# Substitutions in an antibody Fv against a Streptosporangiales phospholipase

An arginine stands out at this site, a charged residue on a strand beside a patch of valine, leucine and tyrosine side chains. It belongs to the target, a phospholipase from Streptosporangiales, whose sequence here may cover only one domain. All structures and binding outcomes below are computed, and none is measured.

Target sequence: MTEPATDASGPGTVVMELGPDVGALVLYTPADLDGAEIEISNDDHPGGQRTHSRVRPRHLPGATSYAAVYPGLPAGRYTIWRDRGTPAATVAVAGGRVTSCRWPE

Starting Fv: VH: QVQLVQSGAEVKKPGSSVKVSCKASGYSIETYNTHWVRQAPGQGLEWIGVIMPNFELLAYNQKFKGRATITADKSTSTAYMELSSLRSEDTAVYYCARASSTRFFEDADNDVWGQGTLVTVSS VL: QIQLTQSPSSLSASVGDRVTITCSASSSIDNIYWYQQKPGKAPKAWIYKTSNLESGVPSRFSGSGSGTDYTLTISSLQPEDFATYYCQQTYQLQHTFGGGTKVEIK

In silico complex, binder last:
């Protein structure tokens, strides 16, 4: 079982790393991607291991949104993958900041 | 109507821990971000960290990483901040404060503050 | 992390004076936030997103600036304005405050 499947009882609260070269990404998705495992890769290391996160409901005042969170990313450009070989979007992650973006379409 | 009420003053010895509570009324603590800020006597404001319940995230000022622990209890609408390995320089008033924006990534100041909890660390 | 330098650290002024407080960031940011604090009290949100007054803040207060340089101005100082004013950046998740400016009546 991978980390997402082992955490079927629900996510724990994650401590974001803060540093001049470490940021976070929040990827908002449509509701139909609830529970999906979405991979991203650092464009400076395109052959490296991808980072993944599971889309979960997020309860904001007045709305529920769906998002995957990537809490400890080296600053840089990232490719968000629709599947193993199909890019969906790219995004720049800045150190010390939380970057948000929306799933395309 | 919206308010944050903190636990009372504490006197602690060096090396011990303190846990300050912050009870929210007039809103649901799980839907807003809660920040912790301290102020040493006669000094300015220093950010400790934030709990972001909507996204199940925490962030800490690097200075306090490893010593500060921020939690929340939905059932009691209460946030907590625990600081371990206390030193005399940790003597301060500790505040909890709500973010003014309801969205995680908007720029937001702190619109509602608790009354403060004096923590005194002395031998 | 982004450091904020407030100037001056303290000032004495007469009722009716124009007062300007500066806040300089160590690198460019998007907005500054201002708080008023009176002795023994929690800070109060005062100006948000650089130039917007919080509810109940008198119109004699104003905020301006961009990039690294920001100001809070009181056009005609009143007795109730004696307090310490703090700036804050929220551009990075690790928030920082300026060192404060204490405003006293002469």
């Amino acid at each position: 079982m991978t980390e997402p499947a082992t955490d079927a009882s629900g996510p724990g609260t994650v401590v974001m790393e803060l540093g001049p070269d470490v940021g976070a990404l929040v990827l908002y998705t449509p509701a139909d991607l609830d529970g999906a495992e979405i991979e991203i890769s650092n464009d400076d290391h395109p052959g490296g291991q991808r980072t993944h996160s599971r889309v979960r409901p997020r309860h904001l005042p007045g709305a529920t949104s769906y998002a995957a969170v990537y809490p400890g990313l080296p600053a840089g450009r990232y490719t968000i993958w629709r599947d193993r070989g199909t890019p969906a979007a790219t995004v720049a992650v800045a150190g010390g900041r939380v970057t948000s973006c929306r799933w395309p379409e | 109507q919206v308010q944050l009420v903190q636990s009372g003053a504490e006197v602690k010895k060096p090396g011990s821990s303190v846990k300050v509570s912050c009870k929210a009324s007039g809103y649901s603590i799980e839907t807003y971000n809660t920040h912790w800020v301290r102020q040493a006597p006669g000094q300015g404001l220093e950010w400790i960290g934030v709990i972001m319940p909507n996204f199940e995230l925490l962030a800490y000022n690097q200075k306090f990483k490893g010593r500060a622990t921020i939690t929340a209890d939905k059932s009691t609408s209460t946030a907590y901040m625990e600081l371990s390995s206390l030193r005399s320089e940790d003597t301060a008033v500790y505040y909890c404060a709500r973010a003014s924006s309801t969205r995680f990534f908007e720029d937001a100041d702190n619109d509602v503050w608790g009354q403060g909890t004096l923590v005194t660390v002395s031998s | 992390q982004i450091q904020l330098t407030q100037s001056p650290s303290s000032l004495s002024a007469s009722v009716g004076d124009r007062v300007t407080i500066t806040c300089s960031a160590s690198s460019s940011i998007d907005n500054i936030y201002w708080y008023q604090q009176k002795p023994g009290k929690a800070p109060k949100a005062w100006i948000y997103k650089t130039s917007n007054l919080e509810s109940g803040v008198p119109s004699r207060f104003s905020g301006s600036g961009s990039g690294t340089d920001y100001t809070l101005t009181i056009s005609s100082l009143q007795p109730e304005d004696f307090a310490t004013y703090y700036c804050q950046q929220t551009y990075q998740l690790q928030h920082t405050f300026g060192g404060g400016t204490k405003v006293e009546i002469k």

Binder residues carry H: for the heavy chain or L: for the light chain, and target residues have no prefix. Numbering runs sequentially along each chain and follows no antibody scheme.

In the starting model, that arginine, R58, lies against CDR-H2, which also pairs its backbone with target V14 and M16. CDR-H3 covers V26 and V98, while CDR-L3 reaches G96 and R97. The starting design is the first running best.

## 1. H:T31I, H:N54Y and H:E56S

Before substitution, H:T31 rests on P61, H:N54 touches H59 and L60 and hydrogen-bonds to the H59 backbone, and H:E56 pairs backbones with V14. Note: together, these substitutions are expected to weaken the complex greatly.

The binder shifts. H:I31 grazes H59 and L60, H:Y54 meets R58 and bonds to the R56 backbone, and H:S56 pairs with M16. H:L57 loses V14, M16 and V69. The altered backbone pairing may explain the loss, but no single substitution can be blamed.

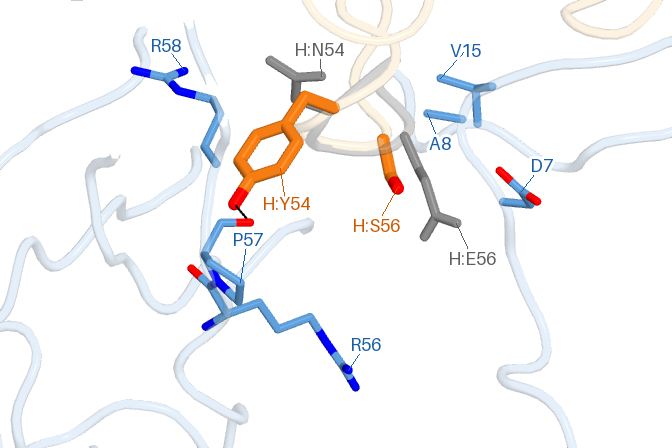
H:E56S and H:N54Y near target V15, R56, P57 and R58, with the old binder laid onto the new pose, old side chains gray, new ones orange and target residues blue. Here and below, any dashes link polar atoms that lie close in one sampled model; the text follows the consensus of the predictions, so the two can differ.

## 2. H:F55E

H:F55, in CDR-H2, lies against V26, Y28, R58, L60 and V69. My guess from the prediction is that H:F55E weakens binding.

The glutamate makes only a hydrogen bond from its backbone to R58. A carboxylate probably suits this largely nonpolar patch poorly, and a new salt bridge between H:K65 and E17 does not make up the difference.

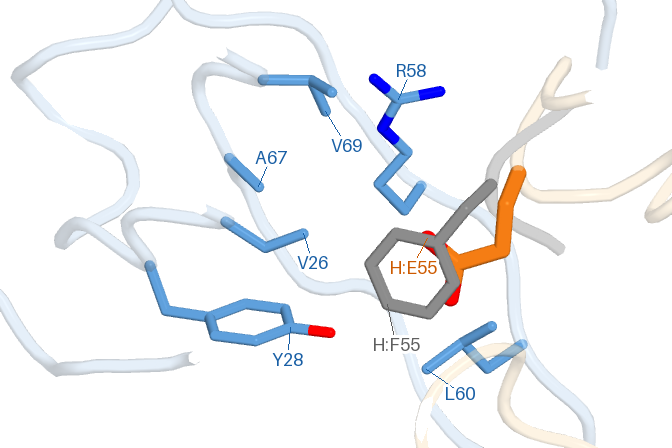
H:F55E among target V26, Y28, R58, L60, A67 and V69.

## 3. H:L57D

Further along CDR-H2, H:L57 nestles against V14, M16 and V69. In terms of predicted binding, H:L57D is a large step backward from the running best.

The aspartate forms a salt bridge with R58 in a shifted pose. CDR-H3 and CDR-L3 pick up contacts, but H:N54 leaves L60 and H:F55 leaves V26 and R58. The leucine seems to provide a hydrophobic anchor that a charge pair cannot replace.

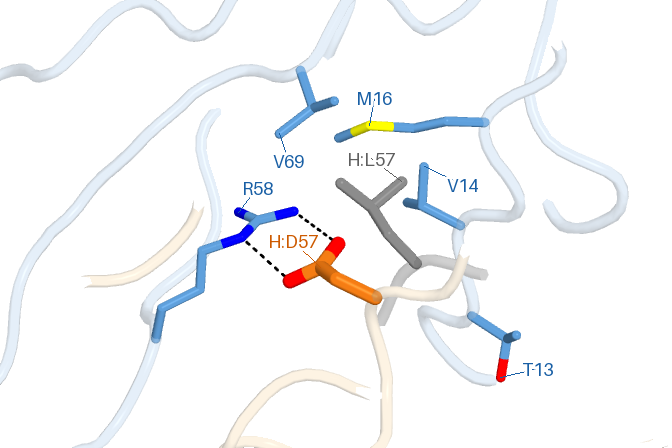
H:L57D with target T13, V14, M16, R58 and V69.

## 4. H:T102I

H:T102, in CDR-H3, touches P61. Predicted affinity annotation (H:T102I): no real departure from the running best.

Isoleucine reaches L60 as well as P61, while H:L57 loses touch with V14 and M16. The added contact may be offset, or may simply be worth little.

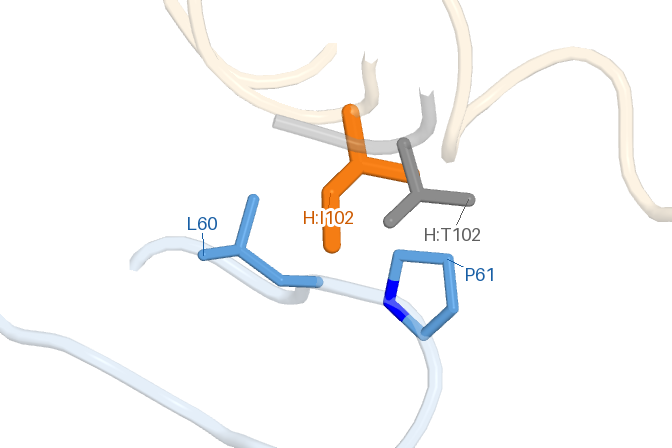
H:T102I beside target L60 and P61.

## 5. H:T102Y

The same threonine on P61 now becomes an aromatic residue. The H:T102Y variant shows essentially unchanged binding in the model.

Tyrosine also spans L60 and P61. Since neither larger side chain helps, extra coverage here appears to matter little. The starting design remains the running best.

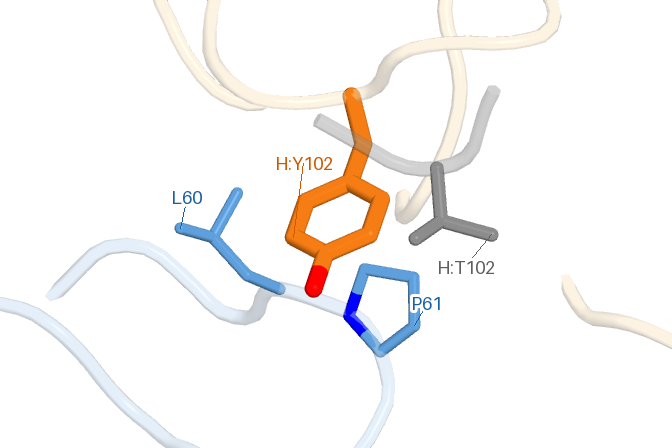
H:T102Y beside target L60 and P61.

## 6. H:L57Y, L:Y91E and L:L93S

H:L57 sits on V14, M16 and V69. In CDR-L3, L:Y91 lies along R97 and bonds to it through its own backbone, while L:L93 touches M16 and L18 and pairs backbones with G96. For this mutant, computed binding is much lower.

The model settles on no reliable arrangement, so new contacts cannot be assigned. Disturbing nonpolar packing on both chains at once is a plausible cause, though the substitutions cannot be separated.

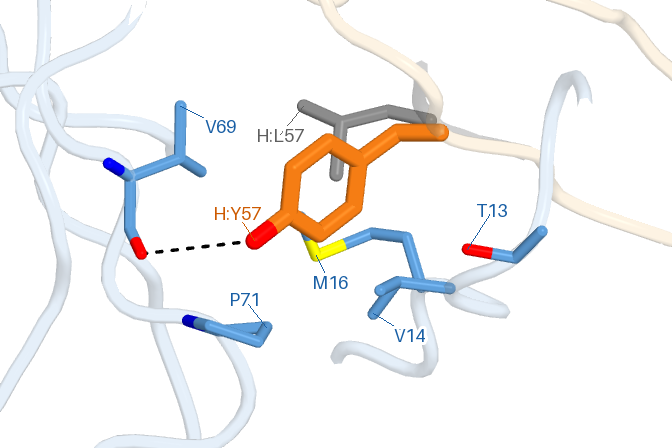
H:L57Y with target T13, V14, M16, V69 and P71.

## 7. H:E106N

H:E106, in CDR-H3, has no lasting contact with the target. Note: H:E106N is expected to strengthen the complex.

Asparagine settles against R97 and V98 and hydrogen-bonds to the V98 backbone. H:D107 gains a salt bridge with R97 and H:R103 a hydrogen bond to S65, although H:L57 loses V14. An amide can donate a hydrogen bond where a carboxylate cannot, which probably suits this strand. H:E106N is carried forward in the running best.

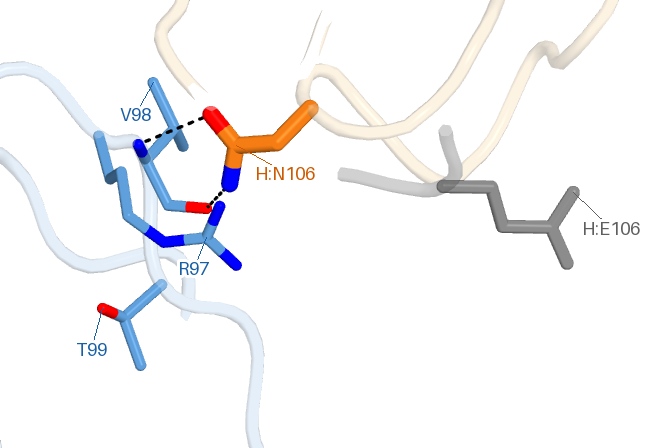
H:E106N near target R97, V98 and T99, with the old binder laid onto the new pose.

## 8. H:M52H

H:M52, in CDR-H2, does not consistently reach the target. My guess from the model is that H:M52H leaves binding about the same.

Histidine just brushes L60. H:F55 loses V69, H:F105 loses V26, and the bond from H:R103 to S65 disappears, suggesting that these particular contacts are dispensable. Methionine stays.

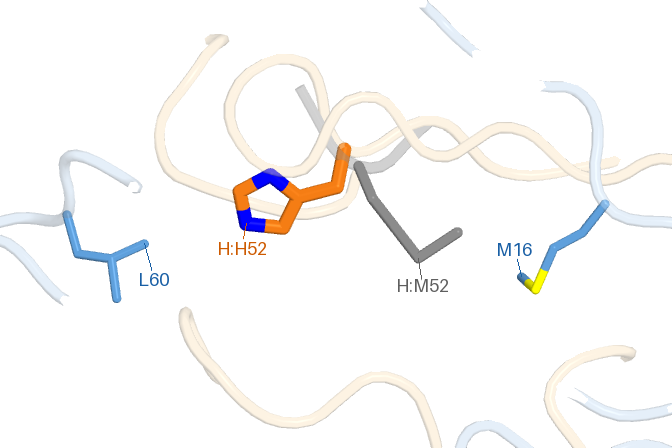
H:M52H with target M16 and L60.

## 9. H:F55L

The H:F55 ring still spans V26, Y28, R58, L60 and V69. In terms of modelled binding, H:F55L is neither a gain nor a loss relative to the running best.

Leucine keeps only V26 and V69. H:L57 gains V14 and P71, while H:R103 loses L60 and S65 and H:F105 loses V26. A smaller hydrophobic residue apparently serves as well as the ring, but it is not adopted.

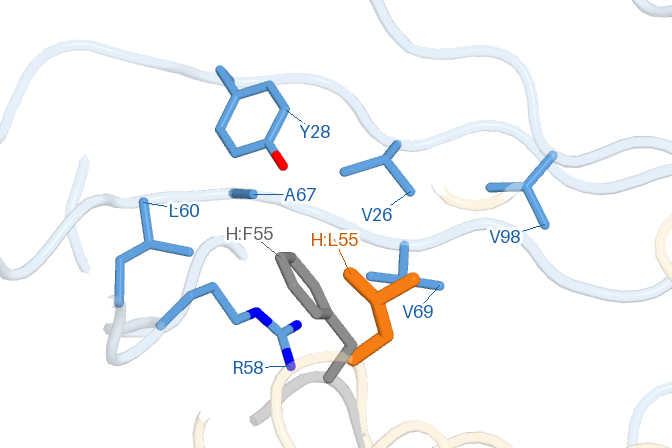
H:F55L among target V26, Y28, R58, L60, V69 and V98.

## 10. H:F55M

Methionine now replaces the same phenylalanine on the patch around R58. Predicted affinity annotation (H:F55M): improvement over the running best.

H:M55 lies against R58 and hydrogen-bonds to it through its own backbone. Glutamate makes that bond too, so the advantage may lie in a flexible, uncharged chain fitting alongside the arginine. The contacts explain this only partly, since H:Y32 loses P61, H:W47 loses L18 and H:E56 loses a salt bridge with R58. H:F55M joins H:E106N in the running best.

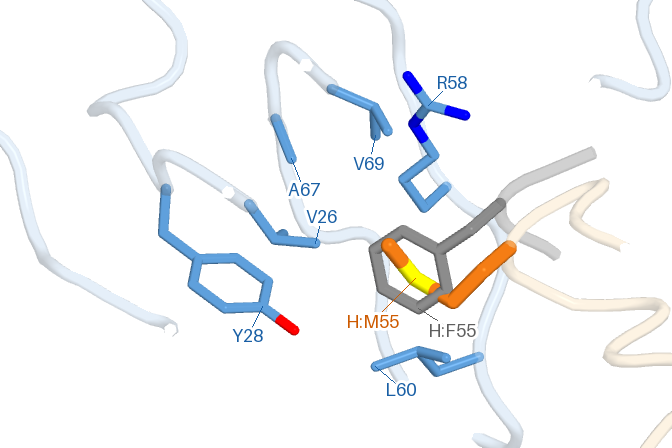
H:F55M among target V26, Y28, R58, L60, A67 and V69.

## 11. H:N33H

H:N33, in CDR-H1, makes no persistent target contact. The H:N33H variant shows about the same predicted binding.

Histidine does not engage the target either, which probably explains the result. H:T102 comes to rest on P61 without evident benefit, and the running best stands.

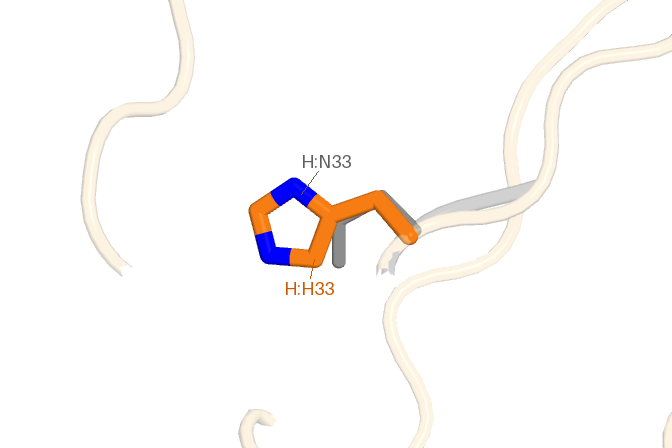
H:N33H, with no target residue near enough to draw.

## 12. H:N106M

In the running best, H:N106 touches R97 and bonds to the V98 backbone. For H:N106M, computed binding is lower.

Methionine finds no stable contact, and the salt bridge from H:D107 to R97 is lost. With both glutamate and methionine trailing asparagine, this position seems to need a short, neutral side chain that can hydrogen-bond.

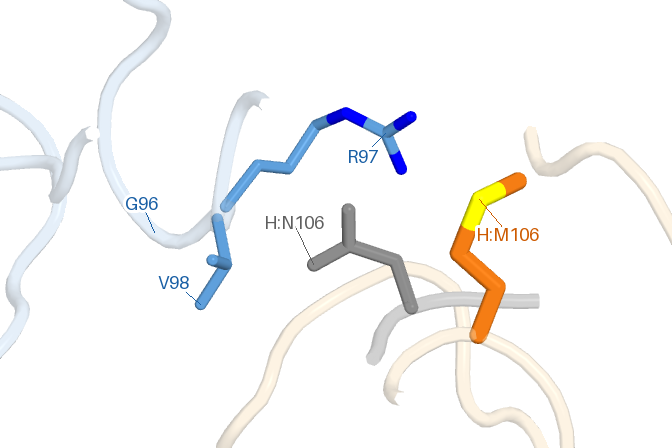
H:N106M near target G96, R97 and V98.

## 13. H:L58H

H:L58, in CDR-H2, rests on T13 and V15 while its backbone pairs with V14 and M16. Note: H:L58H is expected to weaken the complex.

Histidine keeps all these contacts and H:L57 regains V14, so the contacts alone do not explain the decline. A polar ring may simply match the V15 surface less well than leucine does.

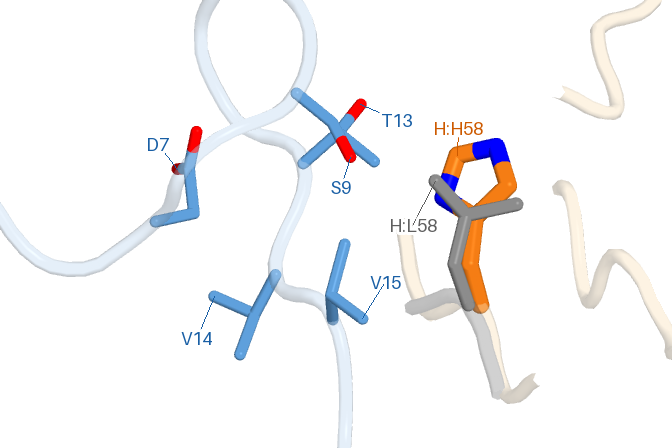
H:L58H with target D7, S9, T13, V14 and V15.

## 14. L:Y91T

L:Y91 lies along R97, and its backbone hydrogen-bonds to that arginine. My guess from the prediction is that L:Y91T weakens binding.

Threonine preserves the hydrogen bond but loses the packing, and R97 exchanges its salt bridge with H:D107 for one with L:D30. The broad tyrosine ring probably supports the arginine in a way that a small side chain cannot.

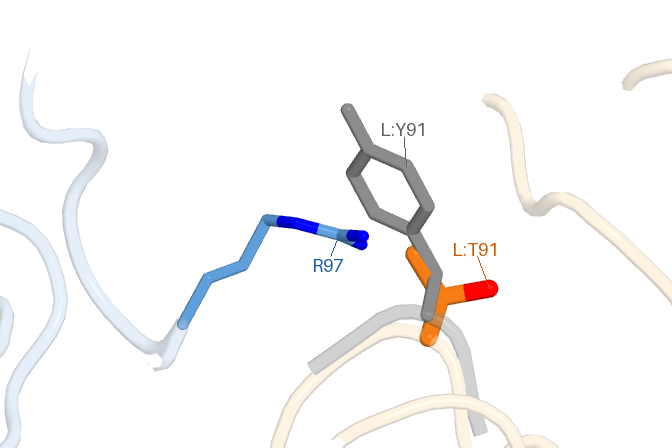
L:Y91T beside target R97.

## 15. H:T34I

H:T34, in CDR-H1, has no regular partner on the target. In terms of predicted binding, H:T34I is neither a gain nor a loss.

Isoleucine likewise stays out of the interface, the likely reason for the flat result. H:N106 adds packing against V98, but the running best is unchanged.

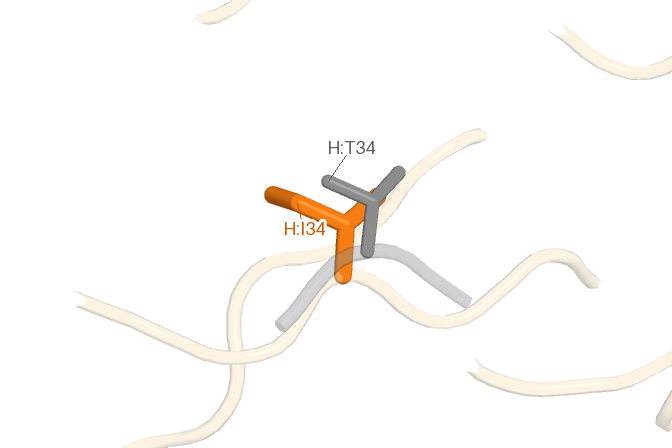
H:T34I, with no target residue within drawing distance.

## 16. H:L58W

Tryptophan replaces the leucine that covers T13 and V15 and pairs backbones with V14 and M16. Predicted affinity annotation (H:L58W): decline from the running best.

Those contacts persist, and H:L57 and H:N106 gain packing on V14 and V98 respectively, but H:E56 loses its backbone bond with V14. The bulky ring may strain the pairing. As histidine also falls short, an aliphatic shape seems to fit better here than a ring.

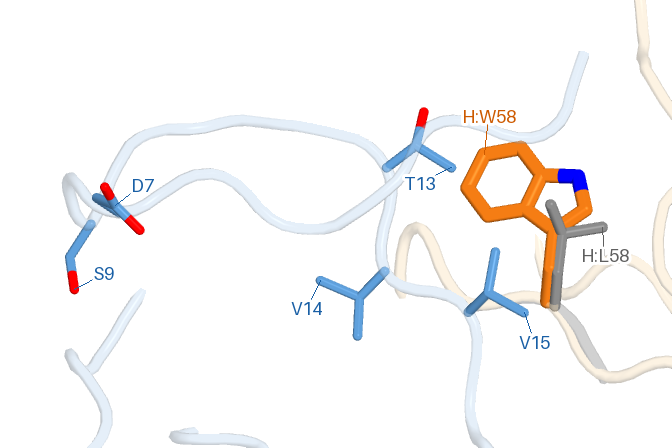
H:L58W with target D7, S9, T13, V14 and V15.

## 17. H:N54Y, H:F104S and H:D109A

In the running best, H:N54 touches L60, while H:F104 and H:D109 in CDR-H3 have no sustained target contact. This variant shows improved binding in the model.

H:Y54 spreads across R58, H59 and L60 and hydrogen-bonds to S65, whereas H:S104 and H:A109 remain unengaged. The tyrosine offers a plausible explanation, but no mutant isolates it, and it also appears in mutant 1, which fares far worse with different partners. All three substitutions enter the running best.

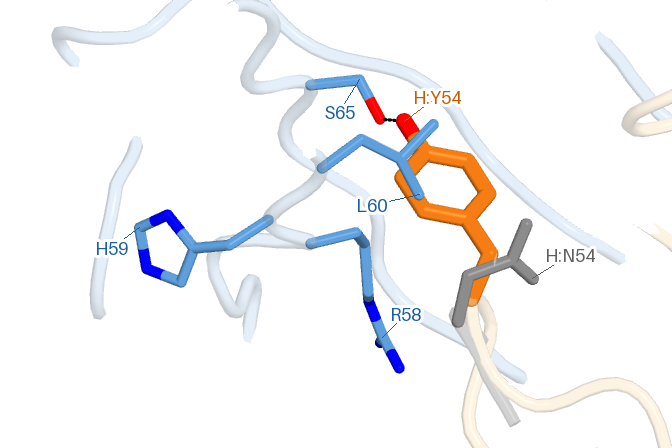
H:N54Y with target R58, H59, L60 and S65.

## 18. H:E56L, H:L58N and L:Y91Q

H:E56 pairs backbones with V14 and now forms a salt bridge with R56. H:L58 covers T13 and V15 and pairs with V14 and M16, and L:Y91 holds R97. For this mutant, predicted binding is much lower.

The backbone bonds all survive, H:N58 still touches T13 and V15, and H:L57 gains V14. However, H:L56 cannot form the salt bridge and L:Q91 does not lie against R97. These losses, with added polarity beside V15, probably combine, though their shares are unknown.

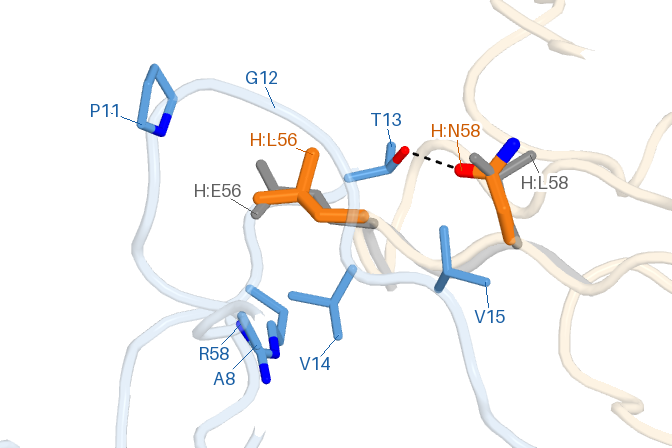
H:L58N and H:E56L near target P11, G12, T13, V14, V15 and R58.

## The resulting design and what the target favors

The best design overall is mutant 17, which carries H:N54Y, H:F55M, H:F104S, H:E106N and H:D109A. It is predicted to bind far better than the start, and its interface is modelled with confidence.

Final Fv: VH: QVQLVQSGAEVKKPGSSVKVSCKASGYSIETYNTHWVRQAPGQGLEWIGVIMPYMELLAYNQKFKGRATITADKSTSTAYMELSSLRSEDTAVYYCARASSTRSFNDAANDVWGQGTLVTVSS VL: QIQLTQSPSSLSASVGDRVTITCSASSSIDNIYWYQQKPGKAPKAWIYKTSNLESGVPSRFSGSGSGTDYTLTISSLQPEDFATYYCQQTYQLQHTFGGGTKVEIK

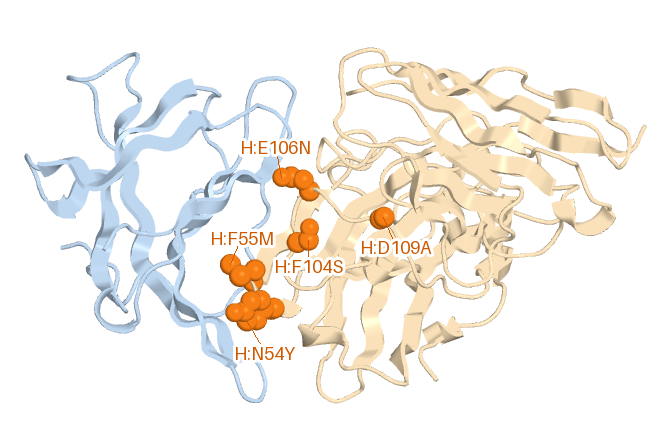
The whole final complex, with the target pale blue, the binder pale orange and side chains that differ from the start as orange spheres.

The predictions favor a CDR-H2 whose backbone pairs with target V14 and M16, supported by leucines at H:57, over M16 and V69, and at H:58, over T13 and V15. Beside R58 they prefer methionine at H:55 to phenylalanine or leucine. Tyrosine at H:54 and glutamate at H:56 fit this arrangement, although the evidence for each comes only from combined substitutions.

Around R97 and V98, they favor asparagine at H:106, to bond with the target backbone, and an aromatic ring at L:91, to lie along the arginine. H:F105 and L:L93 add hydrophobic contact, though neither is varied alone.

The models argue against acidic residues at H:55 or H:57 despite the nearby arginine, and against histidine or tryptophan at H:58, glutamate or methionine at H:106, and a small side chain at L:91. The substitutions tried at H:33, H:34, H:52 and H:102 make little predicted difference.